Researcher: The target is the transcriptional repressor PagR from a Flavobacteriales bacterium: MIELKKLETASEMLKAIAHPMRIAIVDMLSDGKKLSVTEIHEALKIEQAVASHHLSILKNKGVLSHERMGKNCYYTLKHPRLSQIIICIDKCQNEI

The starting binder is a nanobody: QVQLVESGGGSVQAGGSLRLSCAASGSTSNIFAMGWYRQAPGKQRELVAAITSYGITDYADFVKGRFTISRDNAKNTVYLQMNSLKPEDTAVYYCKASSFDAEIPGKIHAYWGQGTQVTVSS

Predicted complex (target, then binder):
């Protein structure tokens, strides 16, 4: 039997990913990539404050880890396989 | 809202190569994945390869090592490089784009091209 507390935790992670911008961030960080806020906001063509907001949501819900490497701070997927969600969603659209 | 145009199909001998292209136009900003499916006569349409907007790839088992999917984000175009073609690869190849709905949260659309014939003779 799955406890409701564990389902609530899983739900909060999924809610954090369920946004077009946050899905794009998860996609970008696939395969163990490490990207700074600067790299992410430039790739998405959004303001740095907007990118920082989305990154904070993902980090606070356990989707991303935040690392310091020298003077720079980088984000990575906490679980490298989380990017597979995107492929799963794509496959679910194969309608009869 | 999204139009897909395939090109690059044709006839080759077994062992040959072809490169398929699929260009997306229209309302492309919500596309999160593109890919190739194929359908041989009397068979169900099946995945060949898919690629996400930022480069995650997925391949069907039968493709392993022979086909490579890639994308050019500037052109909204995906490519399928098909090497070491076999007669069993003969099919109509369809481009697919997966997109989020612009207005309805959680709704996802699939868009399909018209298909391009690939014929591999022994």
């Amino acid at each position: 039997m799955i406890e409701l507390k564990k389902l609530e935790t899983a739900s909060e992670m999924l809610k954090a990913i369920a946004h077009p911008m946050r899905i794009a961030i998860v996609d970008m960080l696939s395969d163990g990539k490490k990207l700074s806020v600067t790299e992410i906001h430039e790739a998405l063509k959004i303001e740095q404050a907007v990118a920082s907001h989305h990154l904070s949501i993902l980090k606070n819900k356990g989707v991303l880890s935040h690392e310091r490497m020298g003077k720079n701070c980088y984000y990575t997927l906490k679980h490298p396989r989380l990017s597979q969600i995107i492929i799963c969603i794509d496959k679910c659209q194969n309608e009869i | 809202q999204v139009q897909l145009v395939e090109s690059g199909g044709g006839s080759v001998q077994a062992g040959g190569s072809l490169r398929l292209s699929c260009a997306a136009s229209g309302s492309t900003s919500n596309i999160f994945a593109m890919g190739w499916y194929r359908q041989a006569p009397g068979k169900q349409r099946e995945l060949v390869a898919a690629i996400t907007s930022y480069g995650i790839t997925d391949y069907a088992d039968f493709v392993k090592g022979r086909f490579t999917i890639s994308r050019d984000n500037a052109k909204n175009t995906v490519y399928l490089q098909m090497n070491s073609l076999k007669p069993e690869d003969t099919a109509v190849y369809y481009c697919k784009a997966s997109s989020f709905d612009a207005e309805i949260p959680g709704k996802i659309h699939a868009y399909w091209g018209q298909g391009t014939q690939v014929t591999v003779s022994s």

Where does it sit?

Modeller: On a mostly helical patch, numbering each chain sequentially. CDR2 meets target D27, M28, I86 and I87, CDR1 lies against I86, I89 and D90, and CDR3 reaches I23, D90 and Q93. Every structure and outcome here is computed, with no experimental check.

Researcher: Take A50→S with Y54→L, in CDR2. This variant and the start bind about equally: true or false?

Modeller: False; predicted binding is far worse. A50 only grazes target D90, whereas Y54 rests on target D27 and M28 and hydrogen-bonds to D27 through a backbone contact. The variant has no reliable placement. Losing the broad aromatic ring is a plausible cause, though the serine may contribute.

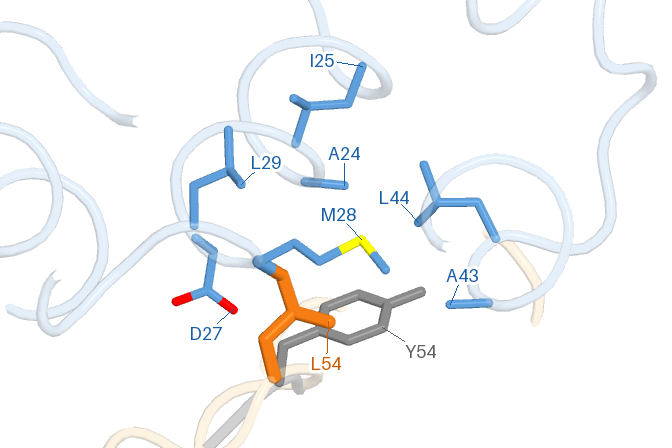
Y54→L near target D27 and M28, with the old side chain gray, the new one orange and target residues blue. Each close-up shows one of several predicted models, with close polar atoms joined by dashes; the text follows the consensus of the predictions, so the two can differ.

Researcher: Does it bind better with I56→L in CDR2 and S98→A in CDR3?

Modeller: No, it is predicted to be about the same, so the start remains the incumbent, our best so far. Leucine keeps target S30, S83 and I87 but leaves D27. Alanine gives up the serine's hydrogen bond to target D90, which suggests that bond is dispensable.

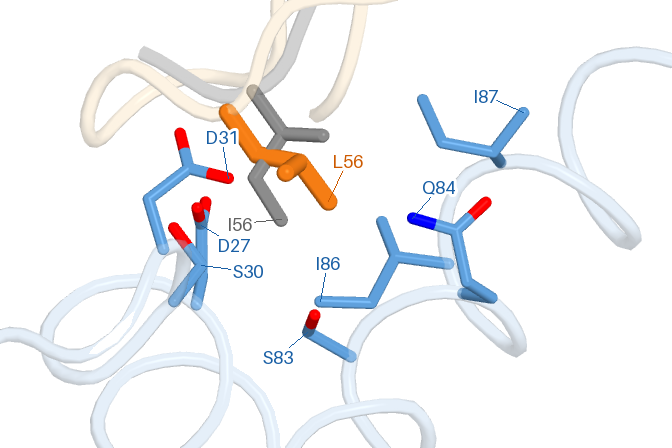
I56→L near target S30, S83 and I87.

Researcher: Evaluate I108→E with H109→R, in CDR3: better, worse or equivalent?

Modeller: Equivalent in the prediction, so neither is kept. Glutamate retains the isoleucine's contact with target Q93 and adds I89. Residue 109 only brushes Q93 either way. This edge seems to tolerate charge.

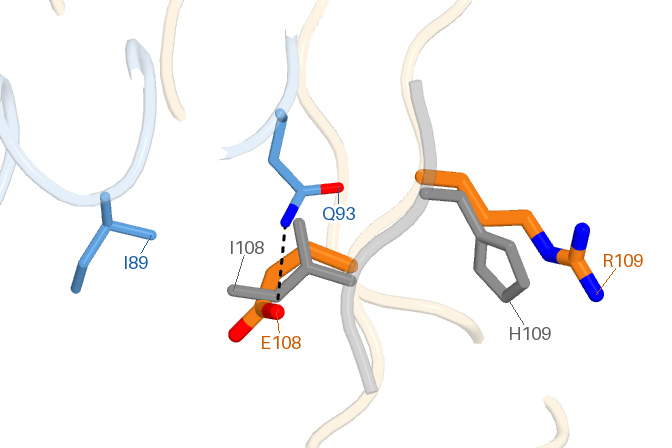
I108→E and H109→R near target I89 and Q93.

Researcher: Suppose I claim that Y54→S with G55→A matches the incumbent.

Modeller: False; it is expected to bind worse, and its position is uncertain. Serine is too small to cover target D27 and M28 as tyrosine does. G55 hardly meets D27, but glycine permits loop shapes that alanine resists, so either substitution could be responsible.

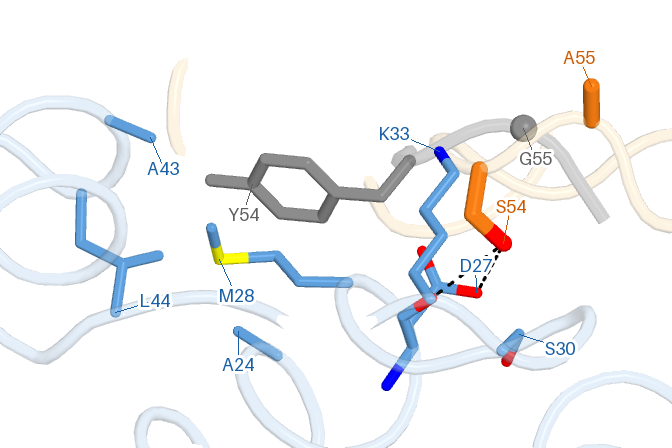
Y54→S and G55→A near target D27 and M28.

Researcher: Do T52→S and I56→R, in CDR2, improve binding?

Modeller: No, the prediction is far worse, with no dependable pose. T52 hydrogen-bonds to target D27 and lies against I86 and I87, and I56 also covers I87. Serine drops a methyl group and arginine brings charge to those greasy side chains, probably a poor match.

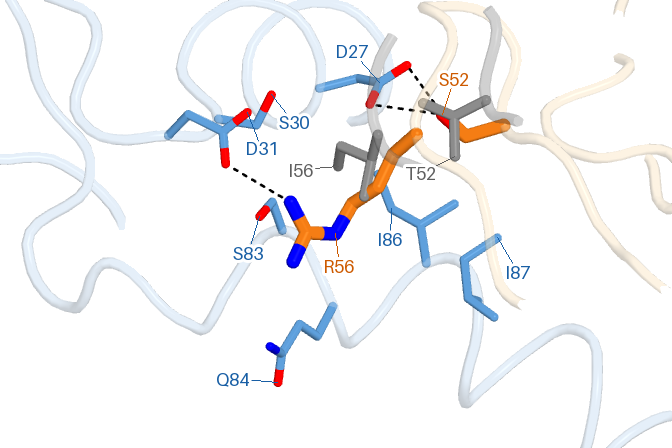
T52→S and I56→R near target D27, I86 and I87.

Researcher: How do you rate S53→D with Y54→R, in the same loop?

Modeller: A far worse binder, as modelled, and it cannot be placed with confidence. Both original residues make backbone hydrogen bonds with target D27. Aspartate may repel that carboxylate, and the tyrosine ring is again gone from target M28.

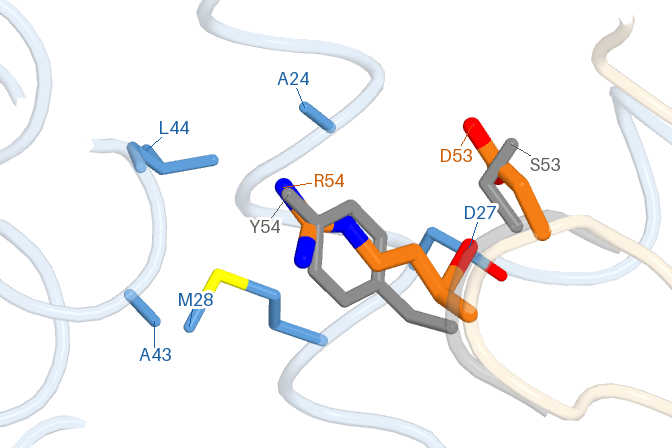
S53→D and Y54→R near target D27 and M28.

Researcher: True or false: G55→F with CDR3's F100→E leaves binding about level.

Modeller: False; computed binding is far worse, and no clear pose emerges. F100 lies on target I23, a nonpolar partner ill suited to glutamate. A bulky ring replacing G55 might also distort CDR2 beside target D27.

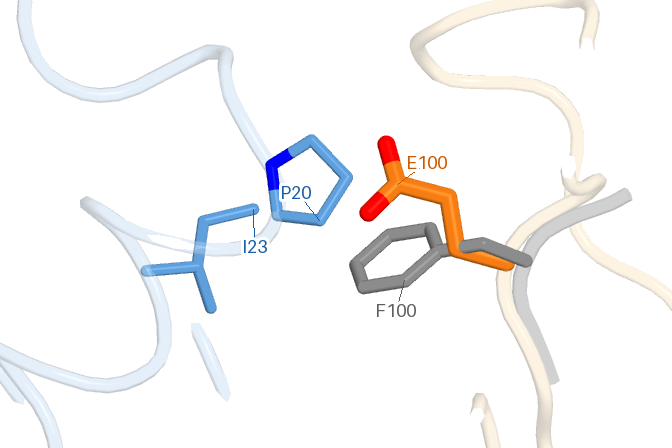
F100→E near target P20 and I23, with the variant laid onto the earlier pose.

Researcher: Is binding better with K96→R and S98→I, in CDR3?

Modeller: No, it is predicted to be far worse, without a trustworthy pose. K96 forms a salt bridge with target D90 and hydrogen-bonds to its backbone, while S98 also bonds to D90. Arginine keeps the charge but changes the geometry. Since alanine is tolerated at 98, crowding seems likelier than the missing hydroxyl.

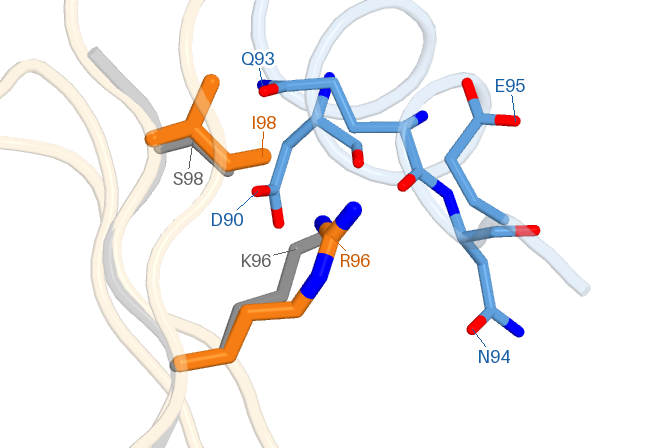
K96→R and S98→I near target D90 and Q93, with the variant laid onto the earlier pose.

Researcher: Evaluate A33→I in CDR1 with I56→M.

Modeller: A better binder by prediction, and the new incumbent. Residue 33 still rests on target D90, now with a larger side chain. Methionine keeps target S30, S83 and I87, leaves D27 and gains I86. Binder F32 loses target I89 and D90, and binder T52 loses I86. A flexible nonpolar chain may fit this patch well, but the two substitutions share the credit.

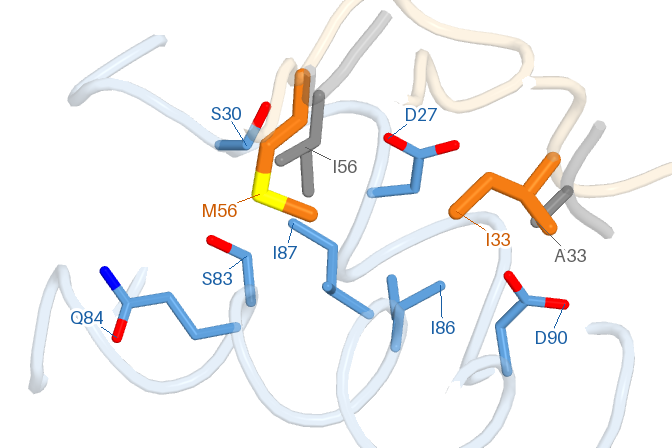
A33→I and I56→M near target I86, I87 and D90.

Researcher: S98→W with F100→L binds about as well as that incumbent. True?

Modeller: False; it is modelled as far worse, with no settled placement. S98 now hydrogen-bonds to target D90 and Q93, where tryptophan probably lacks room. Leucine also offers target I23 less surface than phenylalanine.

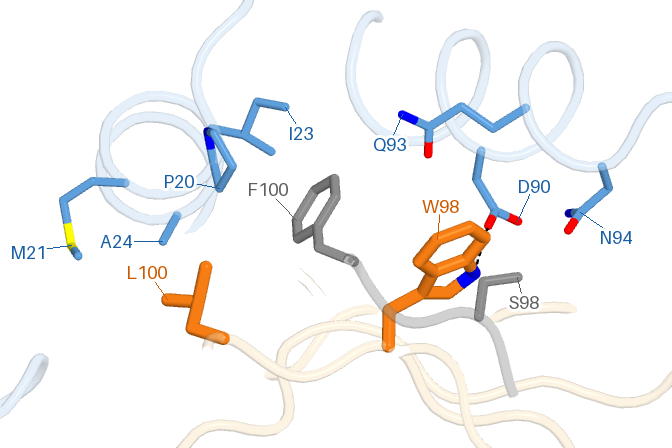
S98→W and F100→L near target I23, D90 and Q93.

Researcher: Does S53→T with CDR3's D101→S help?

Modeller: Yes, predicted binding is better, and both carry forward. Threonine preserves the backbone hydrogen bond with target D27, and residue 101 has no lasting target contact before or after. The contacts leave this gain unexplained.

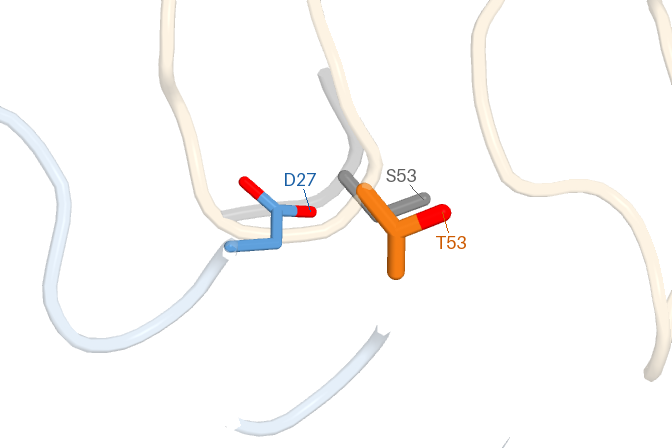
S53→T beside target D27.

Researcher: Better, worse or equivalent: D58→H in CDR2 with I108→Y?

Modeller: Better in the model, so this becomes the incumbent. Histidine stays on target I87 but gives up the salt bridge to K91. Tyrosine spans target I89 as well as Q93. Binder N30, F32 and L47 gain target P20, I23 and K91 respectively, while binder Y54 loses target K33 and L44. Glutamate at 108 also reaches I89 without a gain, so the ring, the histidine or the wider shift may matter more than that contact alone.

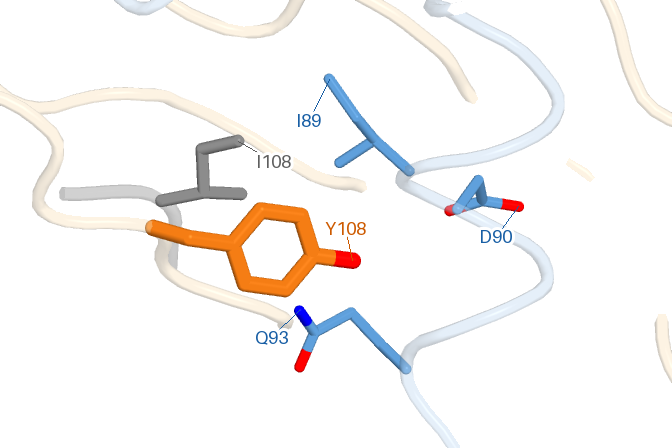
I108→Y near target I89 and Q93, with the old binder laid onto the new pose.

Researcher: My claim is that I33→K with M56→V makes little difference.

Modeller: False; expected binding is far worse, and the pose is unresolved. I33 sits against target I87 and D90, and M56 covers target S83, I86 and I87. Lysine might pair with D90, but it would put charge beside I87, and valine has less reach.

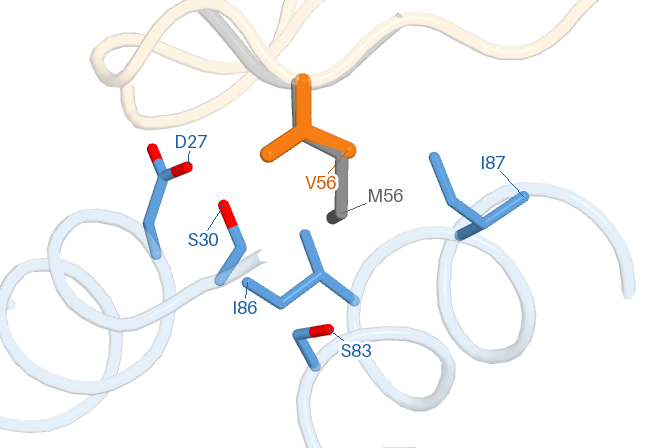
M56→V near target S83, I86 and I87, with the variant laid onto the earlier pose.

Researcher: Does M56→V with Y108→I bind better?

Modeller: No, it is predicted to bind worse. Valine retains only target I87, losing S83 and I86, and isoleucine keeps target Q93 but loses I89. Binder T52 picks up I86, but binder N30, F32 and F100 lose target P20, I23 and A18. Both smaller side chains cover less, which plausibly explains the decline.

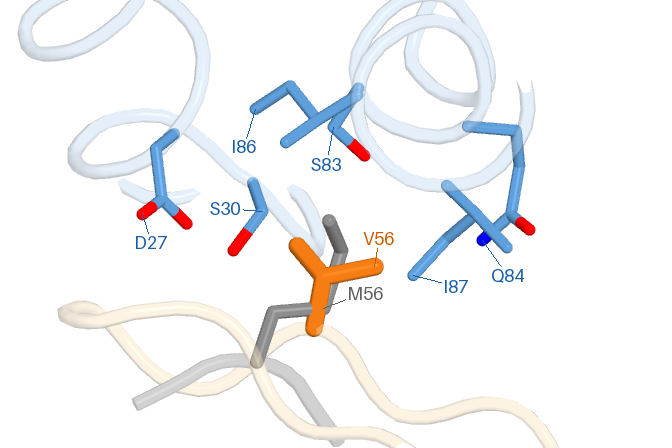
M56→V near target S83, I86 and I87.

Researcher: What is the verdict on A102→S with E103→R, in CDR3?

Modeller: Equivalent, as computed, so the incumbent stands. Serine touches target P20 just as alanine does. Residue 103 has no consistent partner, which may be why reversing its charge matters little.

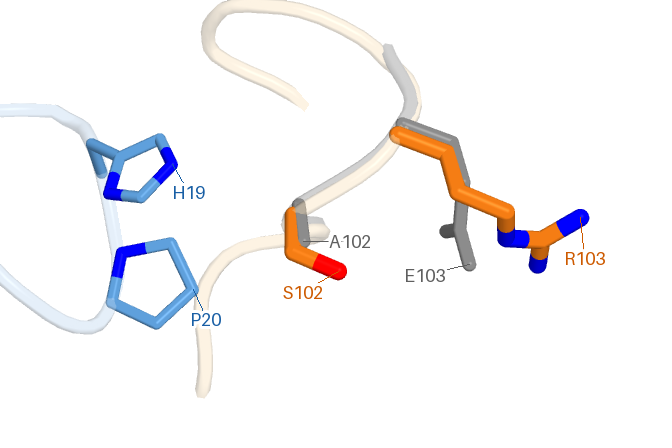
A102→S and E103→R near target H19 and P20.

Researcher: A102→S with H109→N ties with the incumbent: true or false?

Modeller: True, they are predicted to bind about equally, and neither substitution is kept. Serine again meets target P20, and neither residue at 109 holds a target contact.

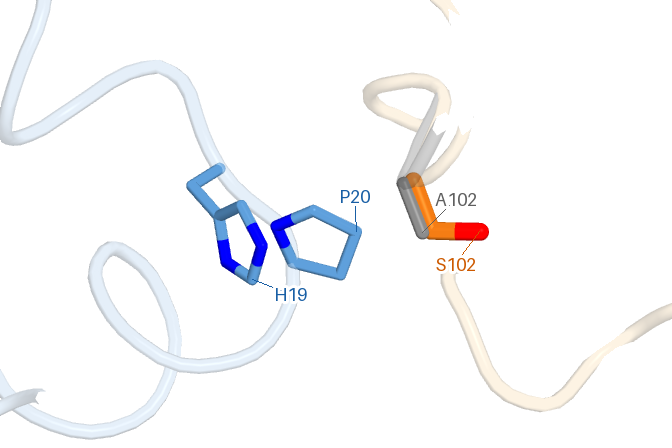
A102→S near target H19 and P20.

Researcher: Which design comes out best?

Modeller: The one carrying A33→I, S53→T, I56→M, D58→H, D101→S and I108→Y. It has a confidently modelled interface and is predicted to bind far better than the start: QVQLVESGGGSVQAGGSLRLSCAASGSTSNIFIMGWYRQAPGKQRELVAAITTYGMTHYADFVKGRFTISRDNAKNTVYLQMNSLKPEDTAVYYCKASSFSAEIPGKYHAYWGQGTQVTVSS

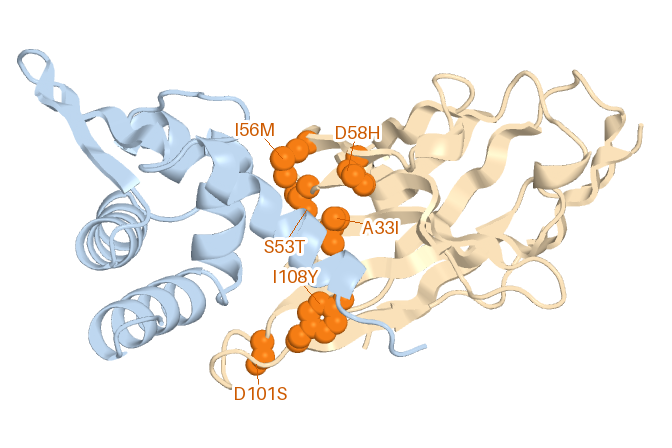
The final complex, with the target pale blue, the binder pale orange and side chains that differ from the start as orange spheres.

Researcher: What does this target want from a binder?

Modeller: The predictions favor polar partners for two aspartates, surrounded by nonpolar cover. Target D27 takes hydrogen bonds from binder T52 and backbone bonds involving T53 and Y54. Target D90 takes binder K96, S98 and framework Y37.

Around these, they favor aromatic rings at binder 54 over target M28, at 100 over I23, and at 108 over I89 and Q93. The target's I86 and I87 patch suits a long nonpolar chain at binder 56, with isoleucine at 33 and histidine at 58 beside I87.

They disfavor charge at binder 33, 53, 54, 56 or 100, valine at 56, bulk at 98, and replacing G55 or K96. Binder 102, 103 and 109 appear tolerant. Every step pairs two substitutions, so these preferences for single positions remain inferences.